Mutating a nanobody against bacterial DNA ligase

The target is a bacterial DNA ligase, possibly a single domain of it: MFTGLPPIVINAEEIDSPFAGKTVVLTGSLSQMSRDDAKARLVELGAKVAGSVSKKTDLVIAGEAAGSKLAKAQELGIEVIDEAEMLRLLGS

The starting nanobody, numbered sequentially rather than by an antibody scheme: QVQLQESGGGLVQPGGSLRLSCAASGRIPSDYIVSWFRQAPGKEREFVAVASTITGSAFYADSVQGRFTVSRDDAKNTVYLQMNSLKPEDTAVYYCAISMPSPSGRLIRYWGQGTQVTVSA

A model of the two together, with the target as the first chain:
């Protein structure tokens, strides 16, 4: 009945985040945004941004000239994506 | 079910300070993310700061780094943005947002109504 009216606009939204609850490490240099901006966006989307790679790490984002953190991720079998994939998942 | 209300805005001279408050009504879990955004006339809303209670991390836009600080008082269900060394370019409506896990596994984000900050010589 009353549900036939236009939806009530509430000041809330749901966000379908691929990063929610994940422990994420950034390494290397980013070209499209600063690392701090990337960390802020990841945290806004529910990620736990960490400074080092460990067995608890779910995802490594590797920019240019990625160093020992990338090697550690590969050794531990942790998923690695590049900056382009990160940007696509940030929604673009 | 959560409503957010910002307060603490106003008119201040360059170099001055303000502390914005974001009071939540309703139930907020211990694990949440608070964000501050601002929107100046004729511009798009821009990111200011984010803090997570999960990791204790906070990150700031380059334009406010070193001048703004996010804090909270969990007993009062309130989060704060301390703004120091204010500049005319900080003039904007400031919005808080709180994001939290939902039963669906997504994040749900609640927005405040905004508070005006005007920095004018």
């Amino acid at each position: 009945m009353f549900t036939g009216l236009p939806p009530i606009v509430i000041n809330a939204e749901e966000i379908d985040s691929p990063f929610a609850g994940k422990t994420v490490v950034l390494t290397g240099s980013l070209s499209q945004m600063s690392r701090d901006d990337a960390k802020a966006r990841l945290v806004e989307l529910g990620a736990k941004v960490a400074g080092s790679v460990s067995k608890k790490t779910d995802l490594v984002i590797a920019g240019e000239a990625a160093g020992s953190k990338l090697a550690k991720a590969q050794e531990l079998g942790i998923e690695v994506i590049d900056e382009a994939e990160m940007l696509r998942l940030l929604g673009s | 079910q959560v409503q957010l209300q910002e307060s603490g805005g106003g008119l201040v001279q360059p170099g001055g300070s303000l502390r914005l408050s974001c009071a939540a009504s309703g139930r907020i879990p211990s694990d949440y993310i608070v964000s501050w955004f601002r929107q100046a006339p004729g511009k798009e809303r821009e990111f200011v700061a984010v803090a997570s209670t999960i990791t204790g991390s906070a990150f700031y836009a380059d334009s406010v780094q070193g001048r703004f600080t996010v804090s909270r008082d969990d007993a009062k269900n309130t989060v704060y943005l301390q703004m120091n060394s204010l500049k005319p370019e900080d003039t904007a409506v400031y919005y808080c947002a709180i994001s939290m896990p939902s039963p669906s596994g997504r994040l749900i984000r609640y927005w405040g109504q905004g508070t005006q900050v005007t920095v004018s010589a």

Every structure here is modelled, and every verdict on binding is a prediction from a computed interface score, not a measurement.

Q: What happens when the binder takes I33->N in CDR1 and L107->N in CDR3?

A: The variant is predicted to bind far worse, so the starting design remains the current lead. I33 rests against target V43, while L107 touches target L45 and forms a backbone hydrogen bond with target I15. With two polar asparagines, no reliable pose emerges, probably because hydrophobic packing is lost.

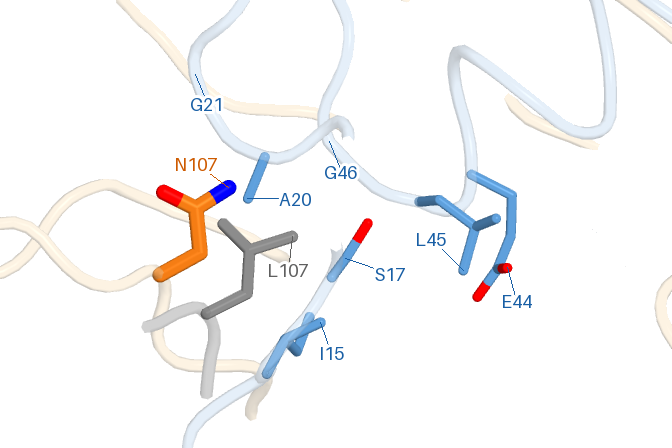
L107->N, with the old side chain gray, the new one orange, and target residues including I15 and L45 blue. Only one of the repeated predictions is pictured each time, with dashes for its possible hydrogen bonds; some don't hold up in repeat predictions, and the text doesn't count them.

Q: How does L107->R fare alone?

A: It is far inferior by the score and is dropped. This mutation suffices to leave the binder's placement uncertain. A long, charged arginine likely suits the hydrophobic spot beside target I15 and L45 poorly.

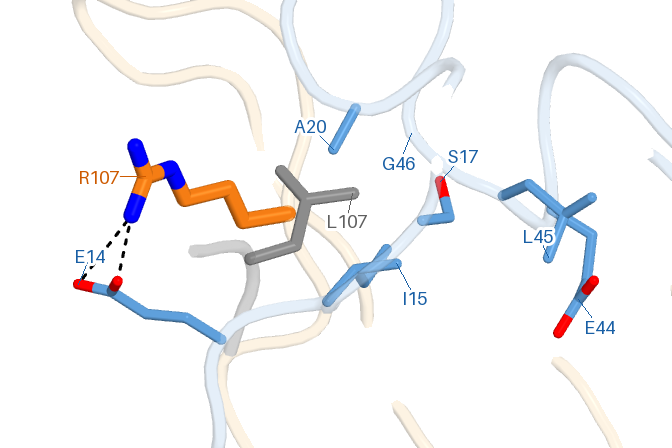
L107->R near target I15, A20 and L45.

Q: What about S35->A in CDR1, T55->I in CDR2 and L107->I?

A: Predicted binding is far worse, and the current lead stands. Beforehand, S35 grazes target E44, T55 meets target K48 and L107 meets target L45; afterward, there is no dependable pose. Isoleucine's different branching may matter at 107, but any of the three mutations could be responsible.

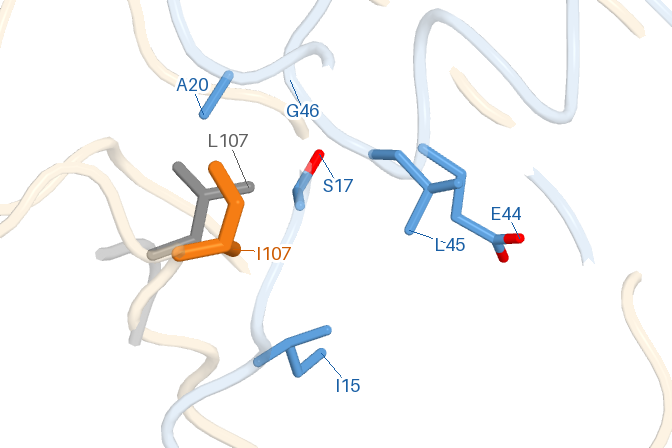
L107->I beside target I15, L45 and G46.

Q: What does P101->M in CDR3 do?

A: This variant is predicted to bind better and becomes the current lead. Proline has no lasting target contact, whereas methionine reaches target A20. Binder L107 also gains packing against target I15 and G46. The flexible, nonpolar side chain plausibly extends the hydrophobic patch, and removing proline may help the loop settle.

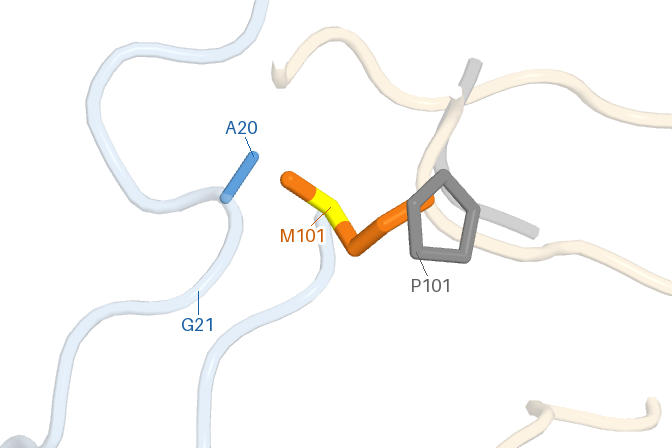
P101->M with target A20 and G21.

Q: How does CDR3 respond to S104->R, R109->P and Y110->F?

A: The result is far inferior by the score and is set aside. S104 has no steady partner, and Y110 lies against target A12. R109 pairs its backbone with target E13, touches target I15 and forms a salt bridge with target E44. Proline lacks both the backbone NH and the charge, which may explain why the variant cannot be placed reliably.

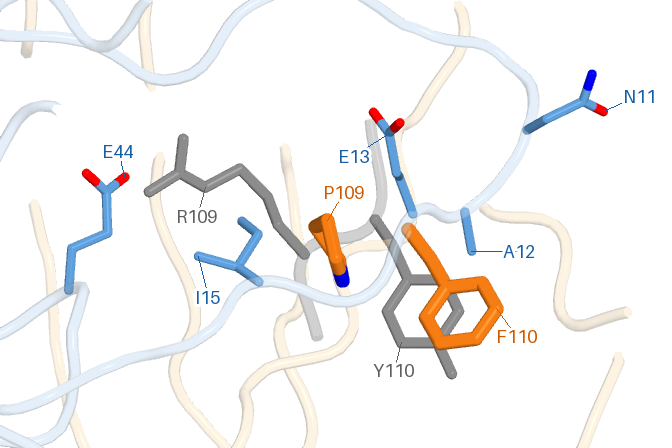
R109->P and Y110->F near target A12, E13 and E44.

Q: What follows from V50->G and F59->T in CDR2, together with S104->E?

A: The variant is predicted to bind far worse and is not kept. V50 and F59 both cover target A40 and V43 on a helix, and no convincing pose survives the mutations. Shrinking both may remove too much packing, while E104 adds negative charge toward an already acidic target.

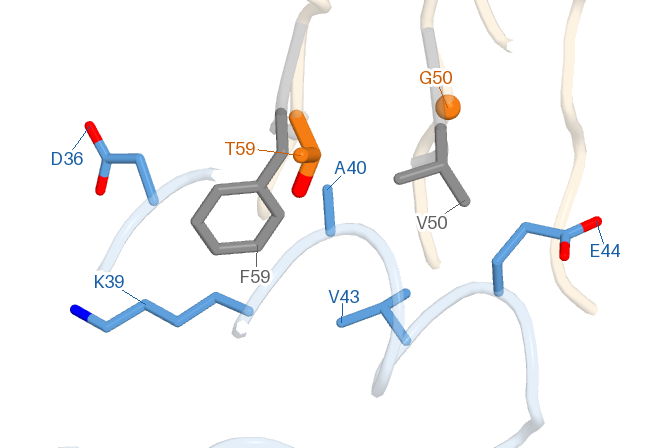
V50->G and F59->T, overlaid on the current lead's pose, with target K39, A40, V43 and E44.

Q: And S35->Y, V50->Y and R106->K?

A: By the score this is far inferior, leaving the current lead in place. S35 and V50 both sit by target E44, and R106 in CDR3 forms a salt bridge with target E14. The variant has no trustworthy pose, perhaps because two bulky tyrosines crowd the target helix.

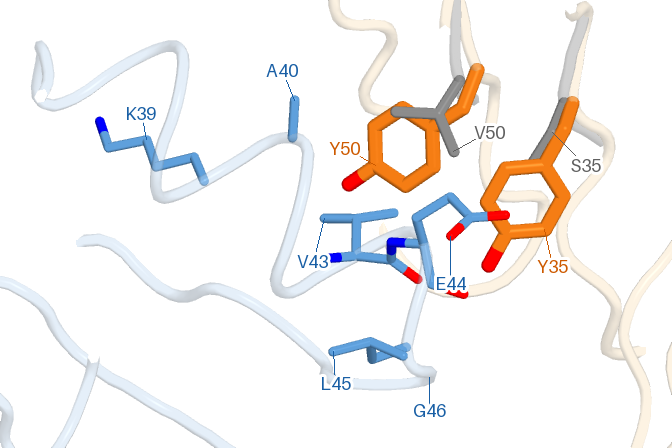
S35->Y and V50->Y, superimposed on the current lead's pose, beside target A40, V43 and E44.

Q: What comes of combining S52->D in CDR2 with L107->R and Y110->M?

A: Binding is predicted to be far worse, and none is retained. S52 only brushes target V43, Y110 contacts target A12, and L107 nestles against target I15, L45 and G46. The pose becomes uncertain, which L107->R could account for, given its effect alone.

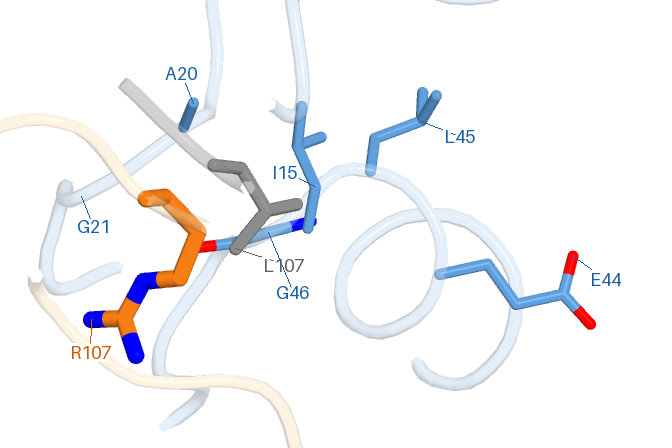
L107->R among target I15, A20, L45 and G46.

Q: Do I28->T in CDR1 and R106->K make a difference?

A: The variant is about level by the score, so the current lead stays. Neither residue at 28 steadily touches the target. Lysine at 106 lies against target E14, and the salt bridge moves from there to target D16. Either positive residue seems acceptable along this acidic stretch.

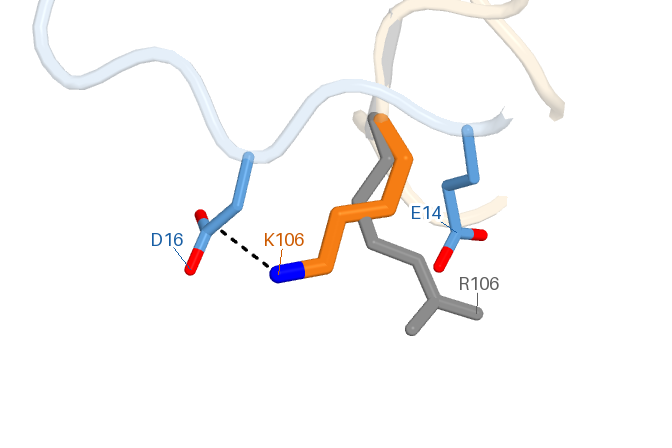
R106->K with target E14 and D16.

Q: What is the effect of V34->M in CDR1, F59->G in CDR2 and S99->N in CDR3?

A: The combination is superior by the score, and all three enter the current lead. Unlike serine, N99 engages the target, hydrogen bonding to both the backbone and side chain of E44. Position 34 has no steady contact either way, and G59 gives up the ring's packing on target K39, A40 and V43.

In the framework, F47 gains contact with target R41 and E44, and D62 bonds to the backbone of target S34. Binder R109 loses its hydrogen bond to the backbone of target E44. N99 is a plausible source of the gain, but the mutations are not separated.

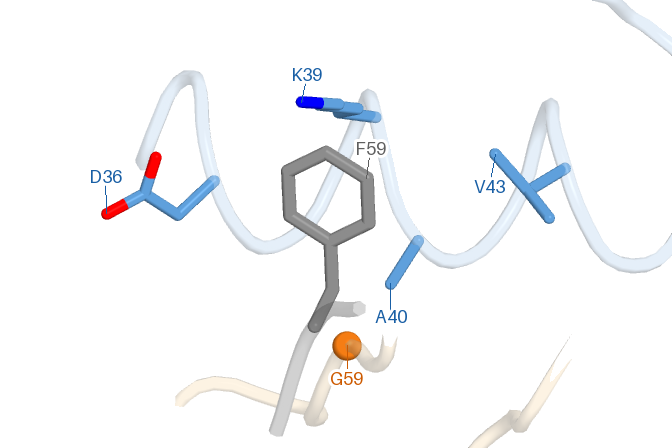
F59->G facing target K39, A40 and V43.

Q: How do I54->D in CDR2 and N99->D perform?

A: They are predicted to bind far worse and are discarded. Position 54 loses its faint touch on target K48, and D99 loses the hydrogen bonds to target E44. The pose shifts, taking binder F47 off target R41 and E44. Repulsion between the aspartate at 99 and that glutamate is a likely contributor.

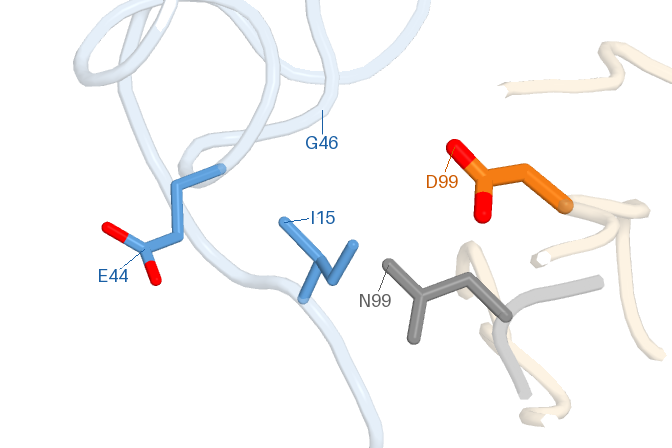
N99->D near target I15, E44 and G46.

Q: What if N99->G accompanies I108->Y in CDR3?

A: The pair is far inferior by the score, and the current lead holds. Glycine has no side chain to bond with target E44, and tyrosine may fit poorly where I108 rests on target E14. Either could explain the absence of a credible pose.

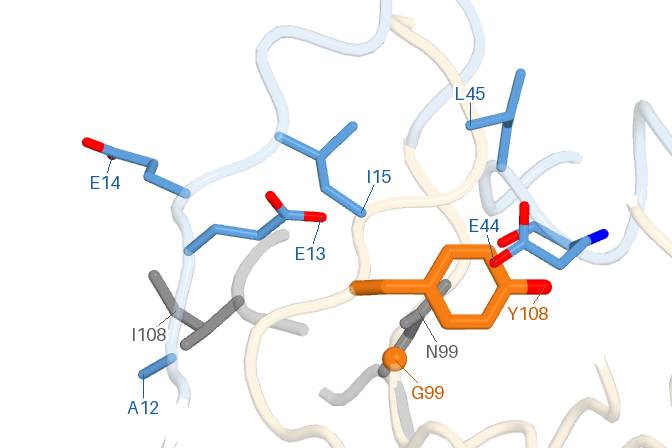
N99->G and I108->Y, laid onto the current lead's pose, with target E14, I15 and E44.

Q: How does Y110->F do by itself?

A: Predicted binding is essentially unchanged, and tyrosine stays. Both rings lie against target A12, although binder R109 loses some packing on target E13. The hydroxyl appears dispensable, suggesting that the earlier variant containing Y110->F suffered from its other mutations.

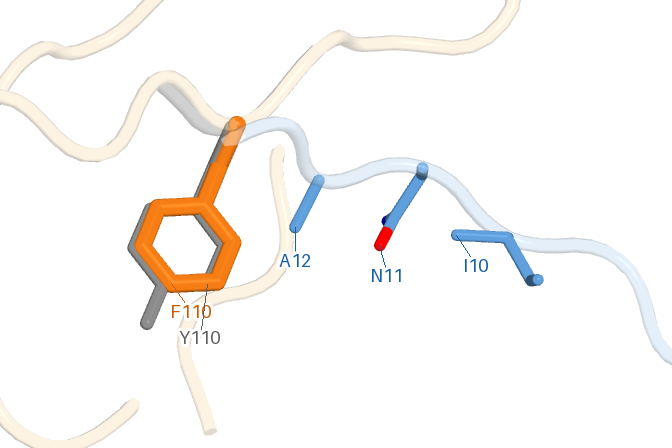
Y110->F beside target I10, N11 and A12.

Q: What does N99->R bring?

A: It is predicted to bind far worse, so asparagine remains. Arginine touches target I15 and E44 and bonds to the backbone of target V43 and E44. However, the binder shifts, and its framework residues F37 and F47 lose their hold on target E44. The longer side chain seems to make its contacts at the expense of the surrounding fit.

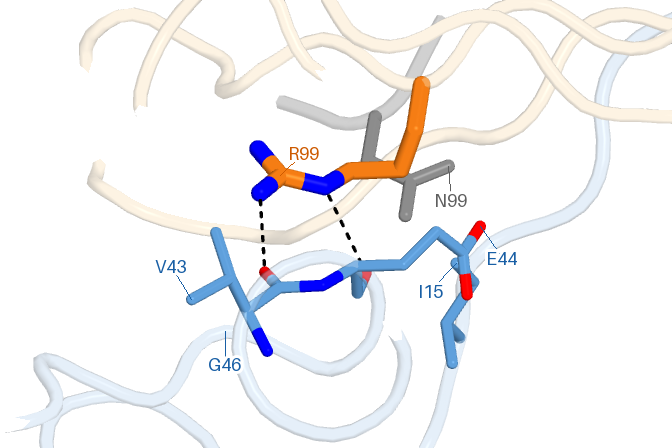
N99->R with target I15, V43 and E44.

Q: Where do S52->P and R106->K leave the design?

A: The variant is superior by the score and takes over as the current lead. P52 loses serine's light touch on target V43, and K106 keeps packing against target E14 without arginine's salt bridge. These contacts do not explain the gain. Proline might stiffen CDR2 usefully, but it is not tested alone.

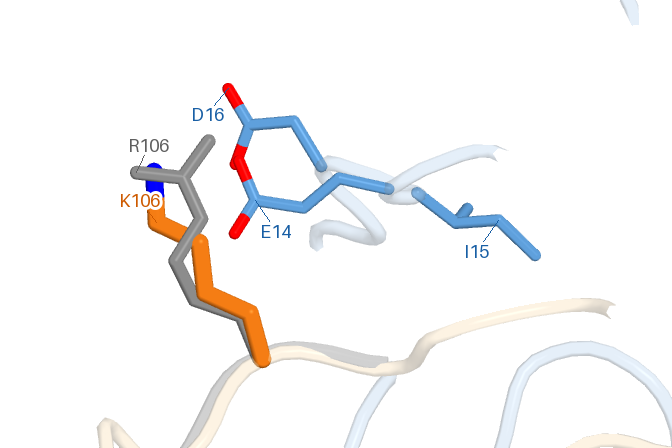
R106->K alongside target E14, I15 and D16.

Q: What happens with S104->A and L107->I?

A: Predicted binding is far worse, and neither is adopted. S104 only skims target E14, whereas L107 fits against target I15 and L45. No reliable pose remains. Isoleucine is the likelier cause, since branching next to the backbone could disturb both this packing and the backbone bond to target I15.

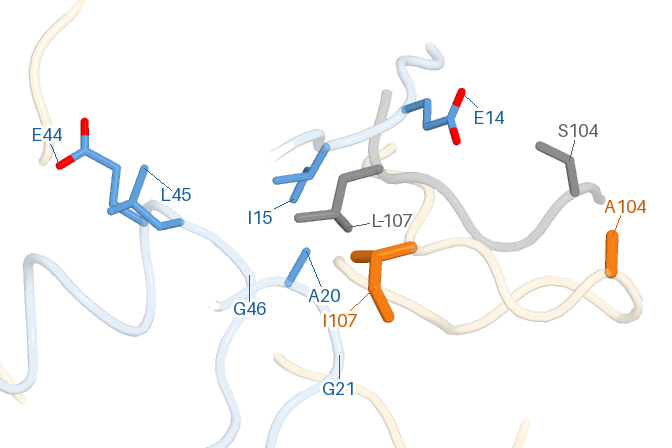
S104->A and L107->I near target E14, I15 and L45.

Q: How about N99->L with Y110->R?

A: This variant is far inferior by the score, and the current lead is unchanged. Leucine's side chain cannot reproduce asparagine's hydrogen bonds to target E44, and arginine replaces an aromatic ring on target A12 with a charged chain. Either may be why the binder's position becomes uncertain.

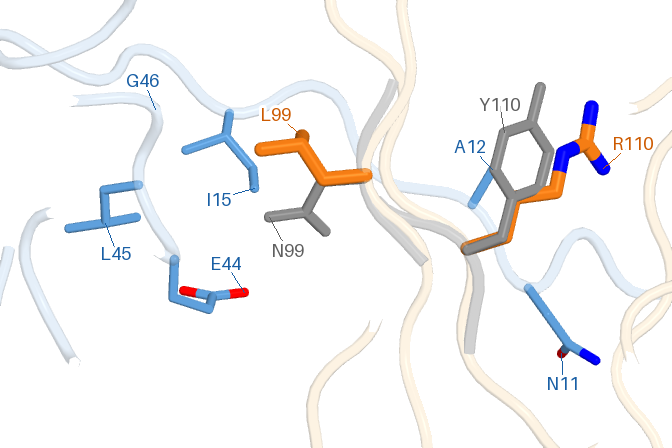
N99->L and Y110->R, overlaid on the current lead's pose, with target A12, I15 and E44.

The best design carries V34->M, S52->P, F59->G, S99->N, P101->M and R106->K, and is predicted to bind far better than the start, with a confidently modelled interface: QVQLQESGGGLVQPGGSLRLSCAASGRIPSDYIMSWFRQAPGKEREFVAVAPTITGSAGYADSVQGRFTVSRDDAKNTVYLQMNSLKPEDTAVYYCAINMMSPSGKLIRYWGQGTQVTVSA

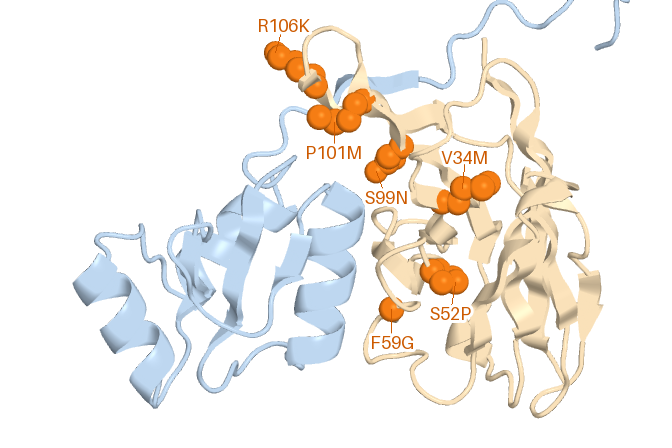
The whole final complex, with the target pale blue, the binder pale orange and side chains that differ from the start as orange spheres.

The predictions favor a binder that holds two neighboring parts of this target. Along target residues 11 to 15, binder L107, R109 and W111 form backbone hydrogen bonds with I15, E13 and N11, respectively. On the target helix, the binder's hydrophobic F37, F47 and V50 gather around E44, while its N99 supplies hydrogen bonds and its R109 a salt bridge.

The favored binder side chains are leucine at 107, a compact, neutral amide at 99 and methionine at 101. Tyrosine or phenylalanine serves at 110, lysine or arginine is tolerated at 106, and the ring at 59 can go, at least alongside M34 and N99. Arginine at 99 or 107 is the clearest thing to avoid. With less certainty, because the mutations come in groups, the predictions also disfavor asparagine or isoleucine at 107, aspartate, glycine or leucine at 99, proline at 109, and a much smaller or larger residue at 50.